The target is a DUF1364 family protein, or possibly one domain of it.

Target sequence: MFPRLKPYRSRTWLANVHEIENCVLCGKSGIQAAHSNQERGMSQKASDCLTAALCPECHGEIDNGRDMNRDERRARMNEAIVRTLDQLARRGLVRAV

Starting antibody Fv, with heavy (HC) and light (LC) chains each numbered sequentially: VH: EVQLVESGGGLVQPGGSLRLSCAASGFTLSDYDMHWVRQAPGKGLEWVASIYLDDDETSYADSVKGRFTISADTSKNTAYLQMNSLRAEDTAVYYCAREQSPYTENVSSPLGGLEYWGQGTLVTVSS VL: DIQMTQSPSSLSASVGDRVTITCRASQSIGSAVAWYQQKPGKAPKLLIYSAKTLQSGVPSRFSGSRSGTDFTLTISSLQPEDFATYYCQQSYDDKFTFGQGTKVEIK

The two are predicted to dock like this:
Amino acid sequence: MFPRLKPYRSRTWLANVHEIENCVLCGKSGIQAAHSNQERGMSQKASDCLTAALCPECHGEIDNGRDMNRDERRARMNEAIVRTLDQLARRGLVRAV
Amino acid sequence: EVQLVESGGGLVQPGGSLRLSCAASGFTLSDYDMHWVRQAPGKGLEWVASIYLDDDETSYADSVKGRFTISADTSKNTAYLQMNSLRAEDTAVYYCAREQSPYTENVSSPLGGLEYWGQGTLVTVSS
Amino acid sequence: DIQMTQSPSSLSASVGDRVTITCRASQSIGSAVAWYQQKPGKAPKLLIYSAKTLQSGVPSRFSGSRSGTDFTLTISSLQPEDFATYYCQQSYDDKFTFGQGTKVEIK
């Protein structure tokens, strides 16, 4: 069993996510750096590296959308996080050392 | 109403110590990152120290590292700056400030500034 | 370390003038810039965060802009209460560096 990790905090990472101008799901301009809310029973936010560049509309559908169940919303957030990581890497904001 | 009230400033000799307090009201201190910023007489603003209250990480300006310690007591809703080995160049008005919170629900706020400031407390280091 | 080079150090202007103050970051910092106004004997007041976002309660004559690593605070029509010192600040890393300040004085 793997112990729960302390959240990774980086204001630099969040600033870099904001450099992605367009929502990774729908392409609309004007994004938020959205954290996952998948942590059960916790008051802590998810790690700053587990964030997605999302417009407010897509973010709202993931948080509270009536057209998706919880598992679907989580899968959609995970997809957004993966797409965001790809964008960060392509922009040179994250790289292998 | 959000308020920050600094206290503990005063006159101290070089090499001395002083502890500043920043009493917070109108919000829960542990929900926010807190900062100390100083301003020497007639000079500009200089960031001194930060505490990230979700993981207790701290950060210091090079000019104070090893001499100053930022801390907080969440049960008293108060942040502190312990200042040791004080020098004349530490003479300044010391402000505490609250950063805009990135911790609301699952929305990361825009990269924020220091939204609320106290009125400052003067520290004078002279022989 | 990230340096914020602010210019000019001072300027004189009349009520109604358009005023522009610039900060240059020593490296790429995205939009992690805030602007503050400070009057003598008072704590600084946040005007702009995230380079361009106006803080609640701040008059719309204040605006911020970014071009690469150059950041600009603009006051479109200077008012008597705007004579003060202005500071930029970066928040890209955990060091929160301020610019040197720009004093705006009555001409």
């Amino acid at each position: 069993m793997f112990p729960r990790l302390k959240p990774y905090r980086s204001r630099t990472w969040l600033a870099n996510v904001h450099e992605i101008e367009n929502c990774v799901l729908c392409g609309k301009s004007g994004i938020q750096a959205a954290h996952s809310n998948q942590e059960r029973g916790m008051s802590q936010k998810a790690s700053d590296c587990l964030t997605a560049a999302l417009c407010p509309e897509c973010h709202g559908e993931i948080d509270n959308g009536r057209d998706m169940n919880r598992d679907e919303r989580r899968a959609r957030m995970n997809e957004a996080i993966v797409r965001t990581l790809d964008q960060l890497a392509r922009r040179g904001l994250v790289r292998a050392v | 109403e959000v308020q920050l009230v600094e206290s503990g400033g005063g006159l101290v000799q070089p090499g001395g110590s002083l502890r500043l307090s920043c009493a917070a009201s109108g919000f829960t201190l542990s929900d926010y990152d807190m900062h100390w910023v100083r301003q020497a007489p007639g000079k500009g603003l200089e960031w001194v120290a930060s505490i990230y209250l979700d993981d207790d990480e701290t950060s210091y300006a090079d000019s104070v590292k090893g001499r100053f310690t930022i801390s907080a007591d969440t049960s008293k809703n108060t942040a502190y700056l312990q200042m040791n080995s004080l020098r004349a160049e530490d003479t300044a008005v010391y402000y505490c400030a609250r950063e805009q919170s990135p911790y609301t629900e699952n929305v990361s706020s825009p990269l924020g500034g220091l939204e609320y400031w106290g009125q400052g407390t003067l520290v004078t280091v002279s022989s | 370390d990230i340096q914020m080079t602010q210019s000019p150090s001072s300027l004189s202007a009349s009520v109604g003038d358009r005023v522009t103050i610039t900060c240059r970051a020593s490296q790429s910092i995205g939009s992690a810039v805030a602007w503050y106004q400070q009057k003598p004997g008072k704590a600084p007041k946040l005007l702009i965060y995230s380079a361009k976002t106006l803080q609640s309660g701040v008059p719309s004559r204040f605006s911020g802009s970014r071009s690469g690593t150059d950041f600009t605070l603009t006051i479109s029509s200077l008012q008597p209460e705007d004579f003060a010192t202005y500071y930029c600040q970066q928040s890209y890393d955990d060091k929160f560096t301020f610019g040197q300040g720009t004093k705006v004085e009555i001409k």

All structures and binding effects here were computed rather than measured, so however plausible, they remain predictions.

## Mutant 1

LC S31->D, in CDR-L1, was predicted to leave binding about the same. The serine had grazed target E19, and the aspartate put a like charge beside it. The pose shifted: HC N106 and V107 lost contacts, while HC D31 and Y52 gained others with target K45, R9 and R11, perhaps in compensation. The starting design remained the reference.

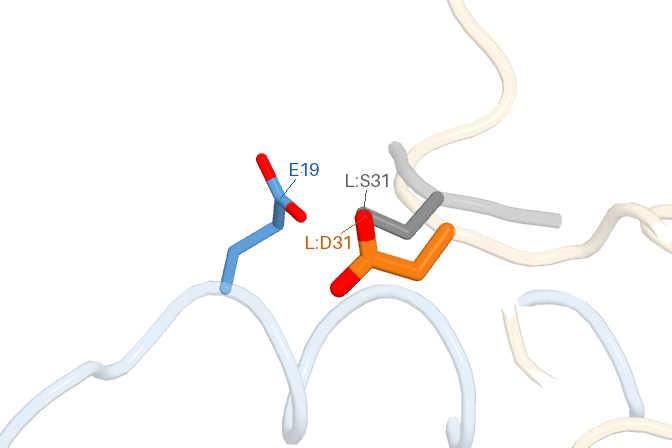
LC S31->D beside target E19, with the old side chain gray, the new one orange and target residues blue. These views use one predicted model apiece and draw its polar contacts as dashes; a bond that most other predictions lack is treated as absent in the text.

## Mutant 2

With HC L111->Y, in CDR-H3, the modelled interface deteriorated sharply. The leucine had rested against A15 on a target helix. The mutant could not be placed reliably, so crowding by the larger ring is only a guess. Leucine stayed.

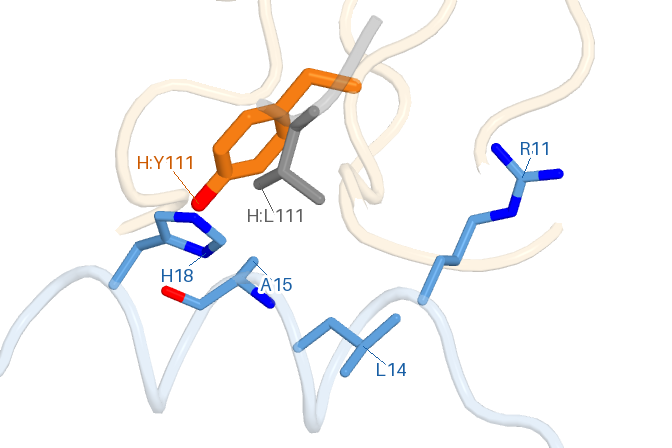
HC L111->Y with target R11, L14, A15 and H18.

## Mutant 3

HC N106->F, in CDR-H3, was predicted to be harmless but no real help. The asparagine had touched target N37 and made a main-chain hydrogen bond with target H35. The phenylalanine lay against target D63 instead, and the main-chain bond between HC S108 and target A33 also disappeared. The contacts do not explain why these losses cost so little. The reference was unchanged.

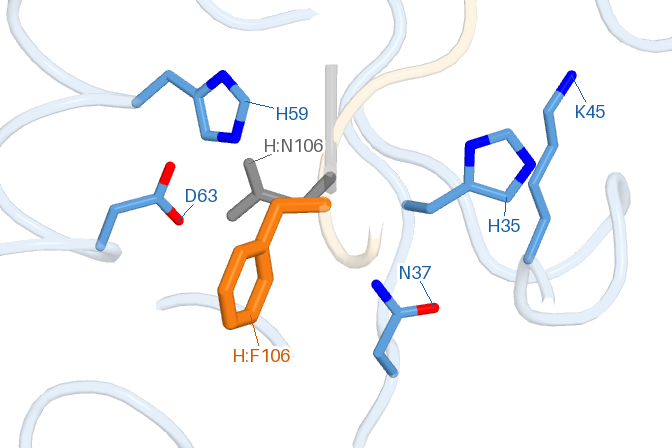
HC N106->F with target H35, N37, K45, H59 and D63.

## Mutant 4

LC F96->K, in CDR-L3, was predicted to destabilize the complex severely and was dropped. The ring had lain against target R11, a favorable arrangement for an aromatic group and an arginine. No dependable pose emerged, but lysine would plausibly both remove that surface and repel the positive charge.

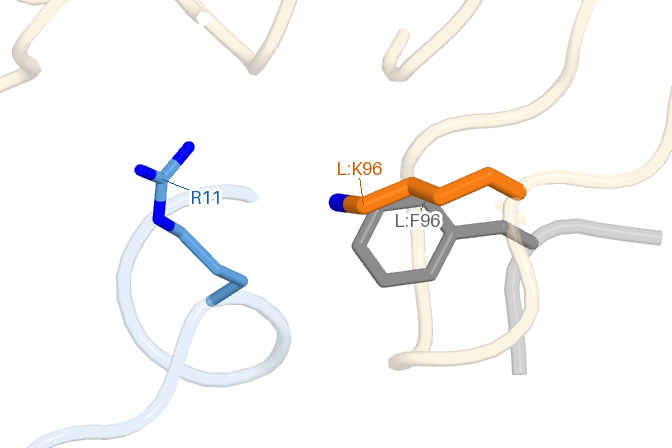
LC F96->K beside target R11.

## Mutant 5

LC G30->S, in CDR-L1, was expected to enhance affinity. Glycine had only brushed target E19. Serine fitted against target A15 and E19, hydrogen-bonding to the backbone of the former and to the glutamate, so a small hydroxyl side chain appeared to suit this helix face. Elsewhere, HC P110 gained a backbone hydrogen bond to target R11, and HC N106 left target N37. This mutant became the reference.

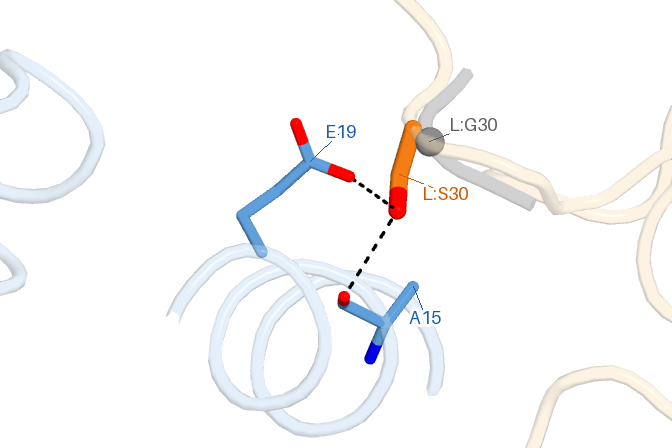
LC G30->S with target A15 and E19.

## Mutant 6

The modelled interface improved with HC P102->T and HC S109->N, both in CDR-H3. Neither made a substantial contact: T102 grazed target R11, which the proline had not steadily reached, and N109 lost the serine's faint contact with target H18. HC N106 gained a hydrogen bond to target D63, while HC E105 lost a backbone bond to target K45. A change in loop shape may be responsible, but neither replacement can be credited alone. Both were carried into the new reference.

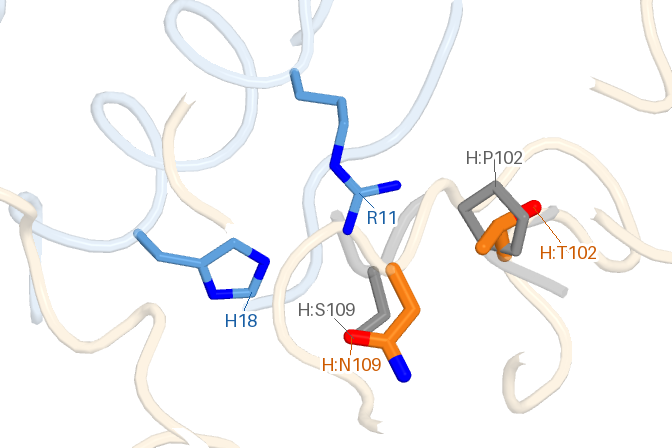
HC P102->T and S109->N with target R11 and H18.

## Mutant 7

Combining HC D33->W in CDR-H1 with LC F96->W gave what was expected to be a weaker binder. In the reference, HC D33 formed a salt bridge with target R11, which tryptophan hardly reached. LC W96 kept the aromatic contact with that arginine, but the backbone bonds to it from HC P110 and LC S91 were lost. A disturbed R11 site was the likely cause, with the share of each replacement unknown. Neither was kept.

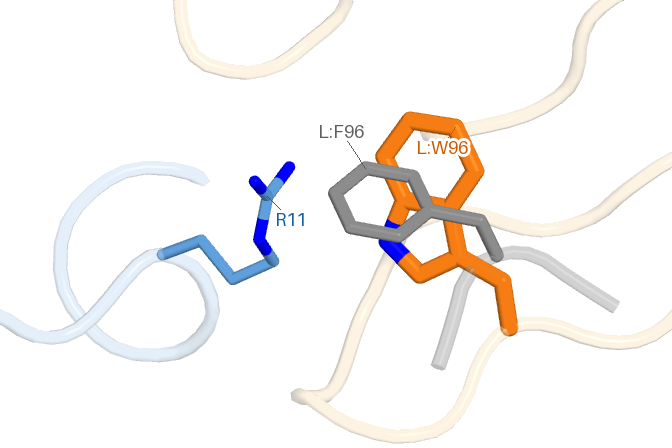
LC F96->W beside target R11.

## Mutant 8

HC V107->T in CDR-H3 and LC Y92->F in CDR-L3 were together predicted to be very harmful. HC 107 traded its contact with target Q32 for one with H59. LC F92 retained the backbone bonds to target T12 and the packing along T12, A15 and N16, but without a hydroxyl it lost the hydrogen bond to N16. The bond from HC N106 to target D63 also went. Either replacement could have been responsible, and both were discarded.

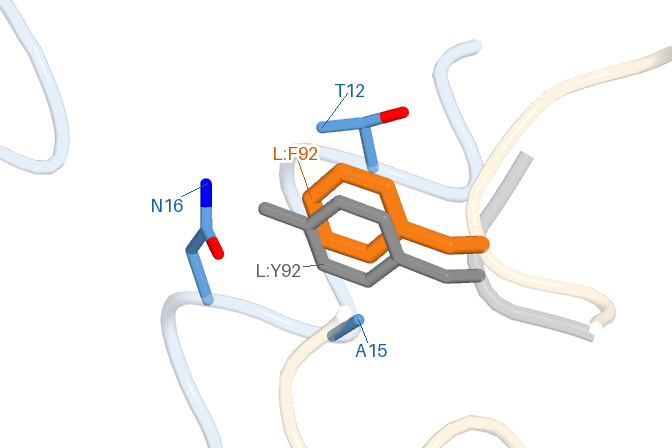
LC Y92->F with target T12, A15 and N16.

## Mutant 9

HC S108->A, in CDR-H3, was expected to reduce affinity. Alanine preserved the contact with target L14 and the main-chain bond with A33 on a target strand, but lost the hydrogen bond to target H35. This clean difference pointed to the value of the serine hydroxyl, and serine stayed.

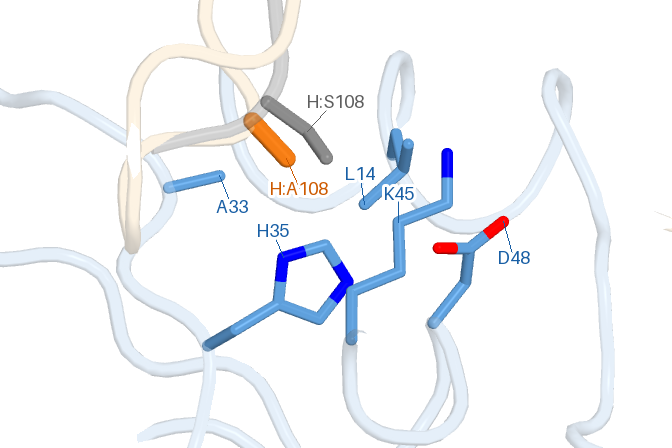
HC S108->A with target L14, A33, H35, K45 and D48.

## Mutant 10

The pair HC D54->E in CDR-H2 and HC P110->D in CDR-H3 was predicted to destabilize the complex greatly. Glutamate kept the salt bridge with target R9. Proline had lain against target L14 and H18 and made a backbone bond to R11, whereas aspartate only skimmed H18. LC Y92 also lost its main-chain pairing with target T12. The contacts cast more suspicion on the loss of proline, though it was not tested alone. The reference stood.

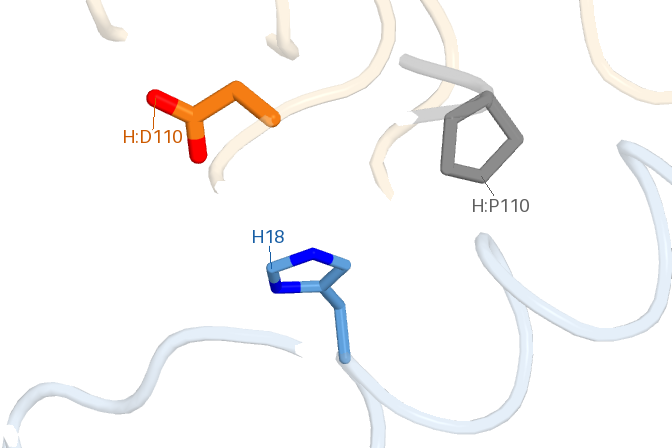
HC P110->D near target H18, with the old binder superimposed on the new pose.

## Mutant 11

The modelled interface deteriorated with HC S108->T, which was not kept. Threonine still touched target L14 but lost the hydrogen bonds to both A33 and H35, and HC N106 let go of target D63. A hydroxyl alone was apparently insufficient, as the added methyl group may have prevented the loop from seating against the strand.

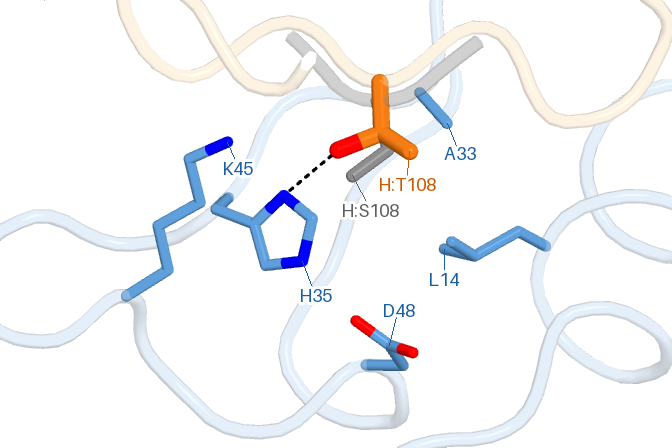
HC S108->T with target L14, A33, H35, K45 and D48.

## Mutant 12

LC S91->A, in CDR-L3, was predicted to be harmful, so serine was retained. The backbone bond to target R11 survived, and the changes appeared in CDR-H3: HC P110 lost its contacts with target R11 and L14, and HC L111 moved from target A15 to R11. The serine may have helped position that neighboring loop.

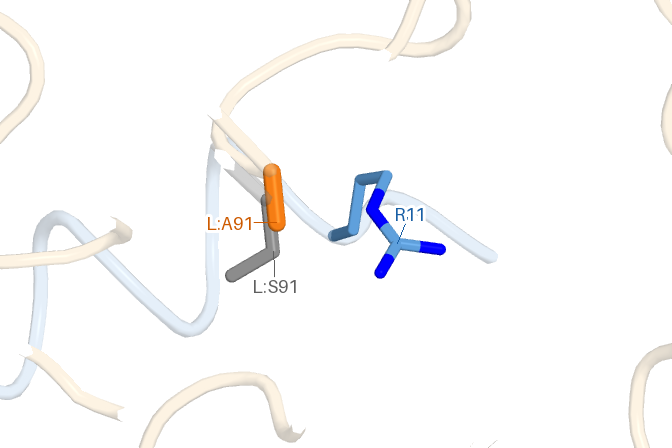
LC S91->A beside target R11.

## Mutant 13

HC E99->R, in CDR-H3, yielded what was expected to be a much weaker binder. The glutamate had formed a salt bridge with target R11, and arginine found no stable partner. HC Y52 picked up a contact with R11, but HC Y103 lost target H35, and HC S108 lost L14 and A33. Charge reversal probably unsettled the whole loop, and it was not adopted.

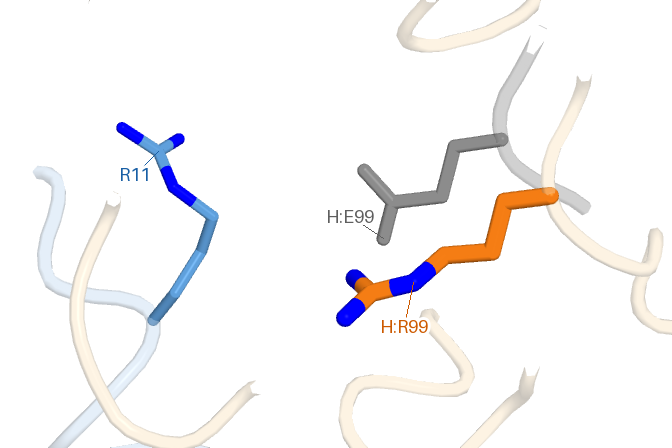
HC E99->R near target R11.

## Mutant 14

Affinity was expected to fall with HC D54->S. The short, neutral serine lost the salt bridge with target R9 and made no lasting contact. HC Y103 also came away from target H35 and K45, although HC P110 gained packing against R11. The missing charge was the simplest explanation, and aspartate stayed.

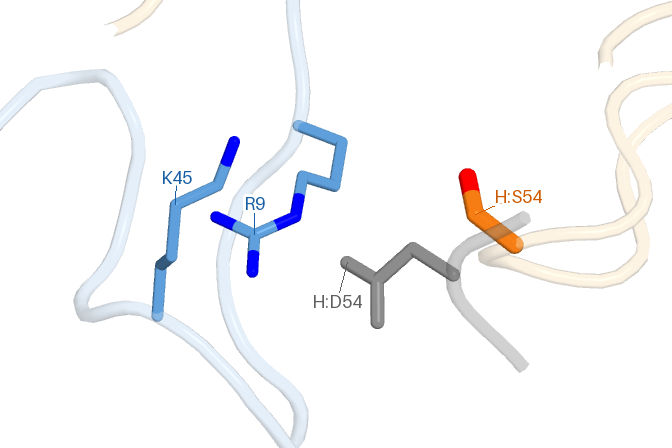
HC D54->S with target R9 and K45.

## Mutant 15

With HC V107->D and HC L111->V, the modelled interface deteriorated badly. Aspartate kept only a trace of the valine's contact with target Q32. The shorter V111 just grazed target R11 and A15, where leucine had covered A15 and H18. HC N106 lost its bonds to target H35 and D63, and new contacts from HC D55 and Y103 apparently did not compensate. Both replacements reduced nonpolar surface, but their effects could not be separated. Neither was carried forward.

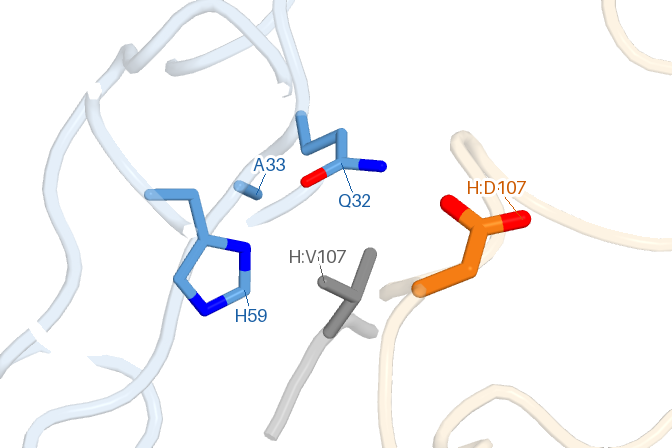
HC V107->D with target Q32, A33 and H59.

## Mutant 16

HC P110->Q together with LC S30->L was predicted to be strongly destabilizing, and the reference was kept. No trustworthy pose was obtained. The pair removed the proline that had sat against target L14 and H18 and the hydroxyl near target A15 and E19, and either loss might have mattered.

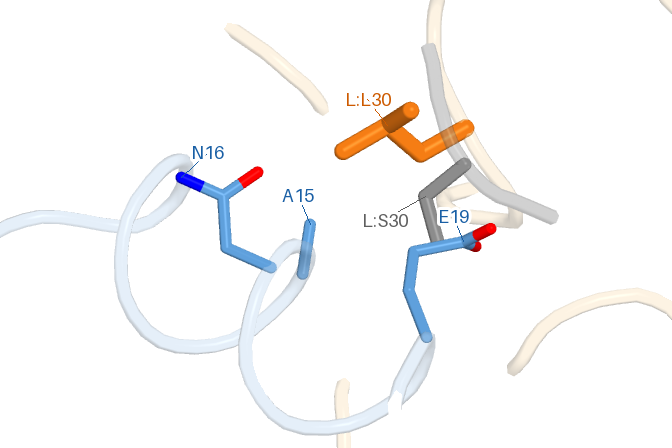
LC S30->L with target A15, N16 and E19.

## Mutant 17

HC D54->N was predicted to weaken binding and was not kept. Asparagine has nearly the shape of aspartate but no charge, and the salt bridge with target R9 dwindled to a glancing contact. As with serine, HC P110 gained packing against target R11. Both neutral replacements thus suggested that the negative charge mattered here.

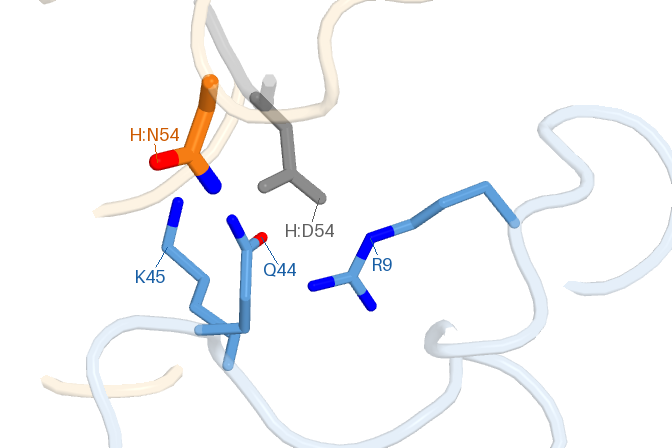
HC D54->N with target R9, Q44 and K45.

## What the predictions favor

The best design was mutant 6, carrying LC G30->S, HC P102->T and HC S109->N. It had a confidently modelled interface and was expected to be a far stronger binder than the starting design.

Final sequence: VH: EVQLVESGGGLVQPGGSLRLSCAASGFTLSDYDMHWVRQAPGKGLEWVASIYLDDDETSYADSVKGRFTISADTSKNTAYLQMNSLRAEDTAVYYCAREQSTYTENVSNPLGGLEYWGQGTLVTVSS VL: DIQMTQSPSSLSASVGDRVTITCRASQSISSAVAWYQQKPGKAPKLLIYSAKTLQSGVPSRFSGSRSGTDFTLTISSLQPEDFATYYCQQSYDDKFTFGQGTKVEIK

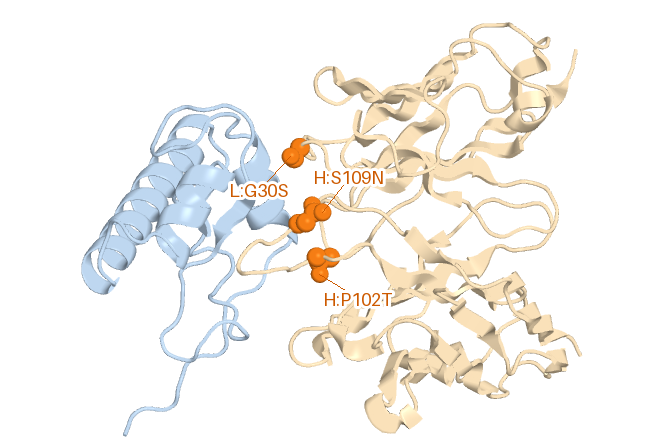
The final complex, with the target pale blue, the binder pale orange and side chains that differ from the start as orange spheres.

The predictions favored acidic partners for the target's basic residues. Target R11 was central, held by HC D33 and E99, the ring of LC F96 and backbone bonds from HC P110 and LC S91. Target R9 paired with HC D54, and target K6 with HC E57, which was never varied.

Along the target helix from T12 to E19, the models favored close packing edged with hydrogen bonds: HC P110 and L111 against L14, A15 and H18, LC Y92 at T12 and N16, and the small, polar LC S30 at A15 and E19. Target E19 also formed a salt bridge with framework residue LC R66. At the target strand from Q32 to H35, CDR-H3 paired through its backbone, with HC V107 against Q32, Y103 against H35 and serine preferred at 108. HC 106 and LC 31 each tolerated a replacement, without predicted gain.

The predictions argued against positive charges facing target R11, neutral residues at HC 54, a bulky ring at HC 111, and even conservative replacements of HC S108 or LC S91. Changes to HC D33, V107 and P110 and LC Y92 fared poorly too, but were tried only in pairs, so their individual requirements remained less certain.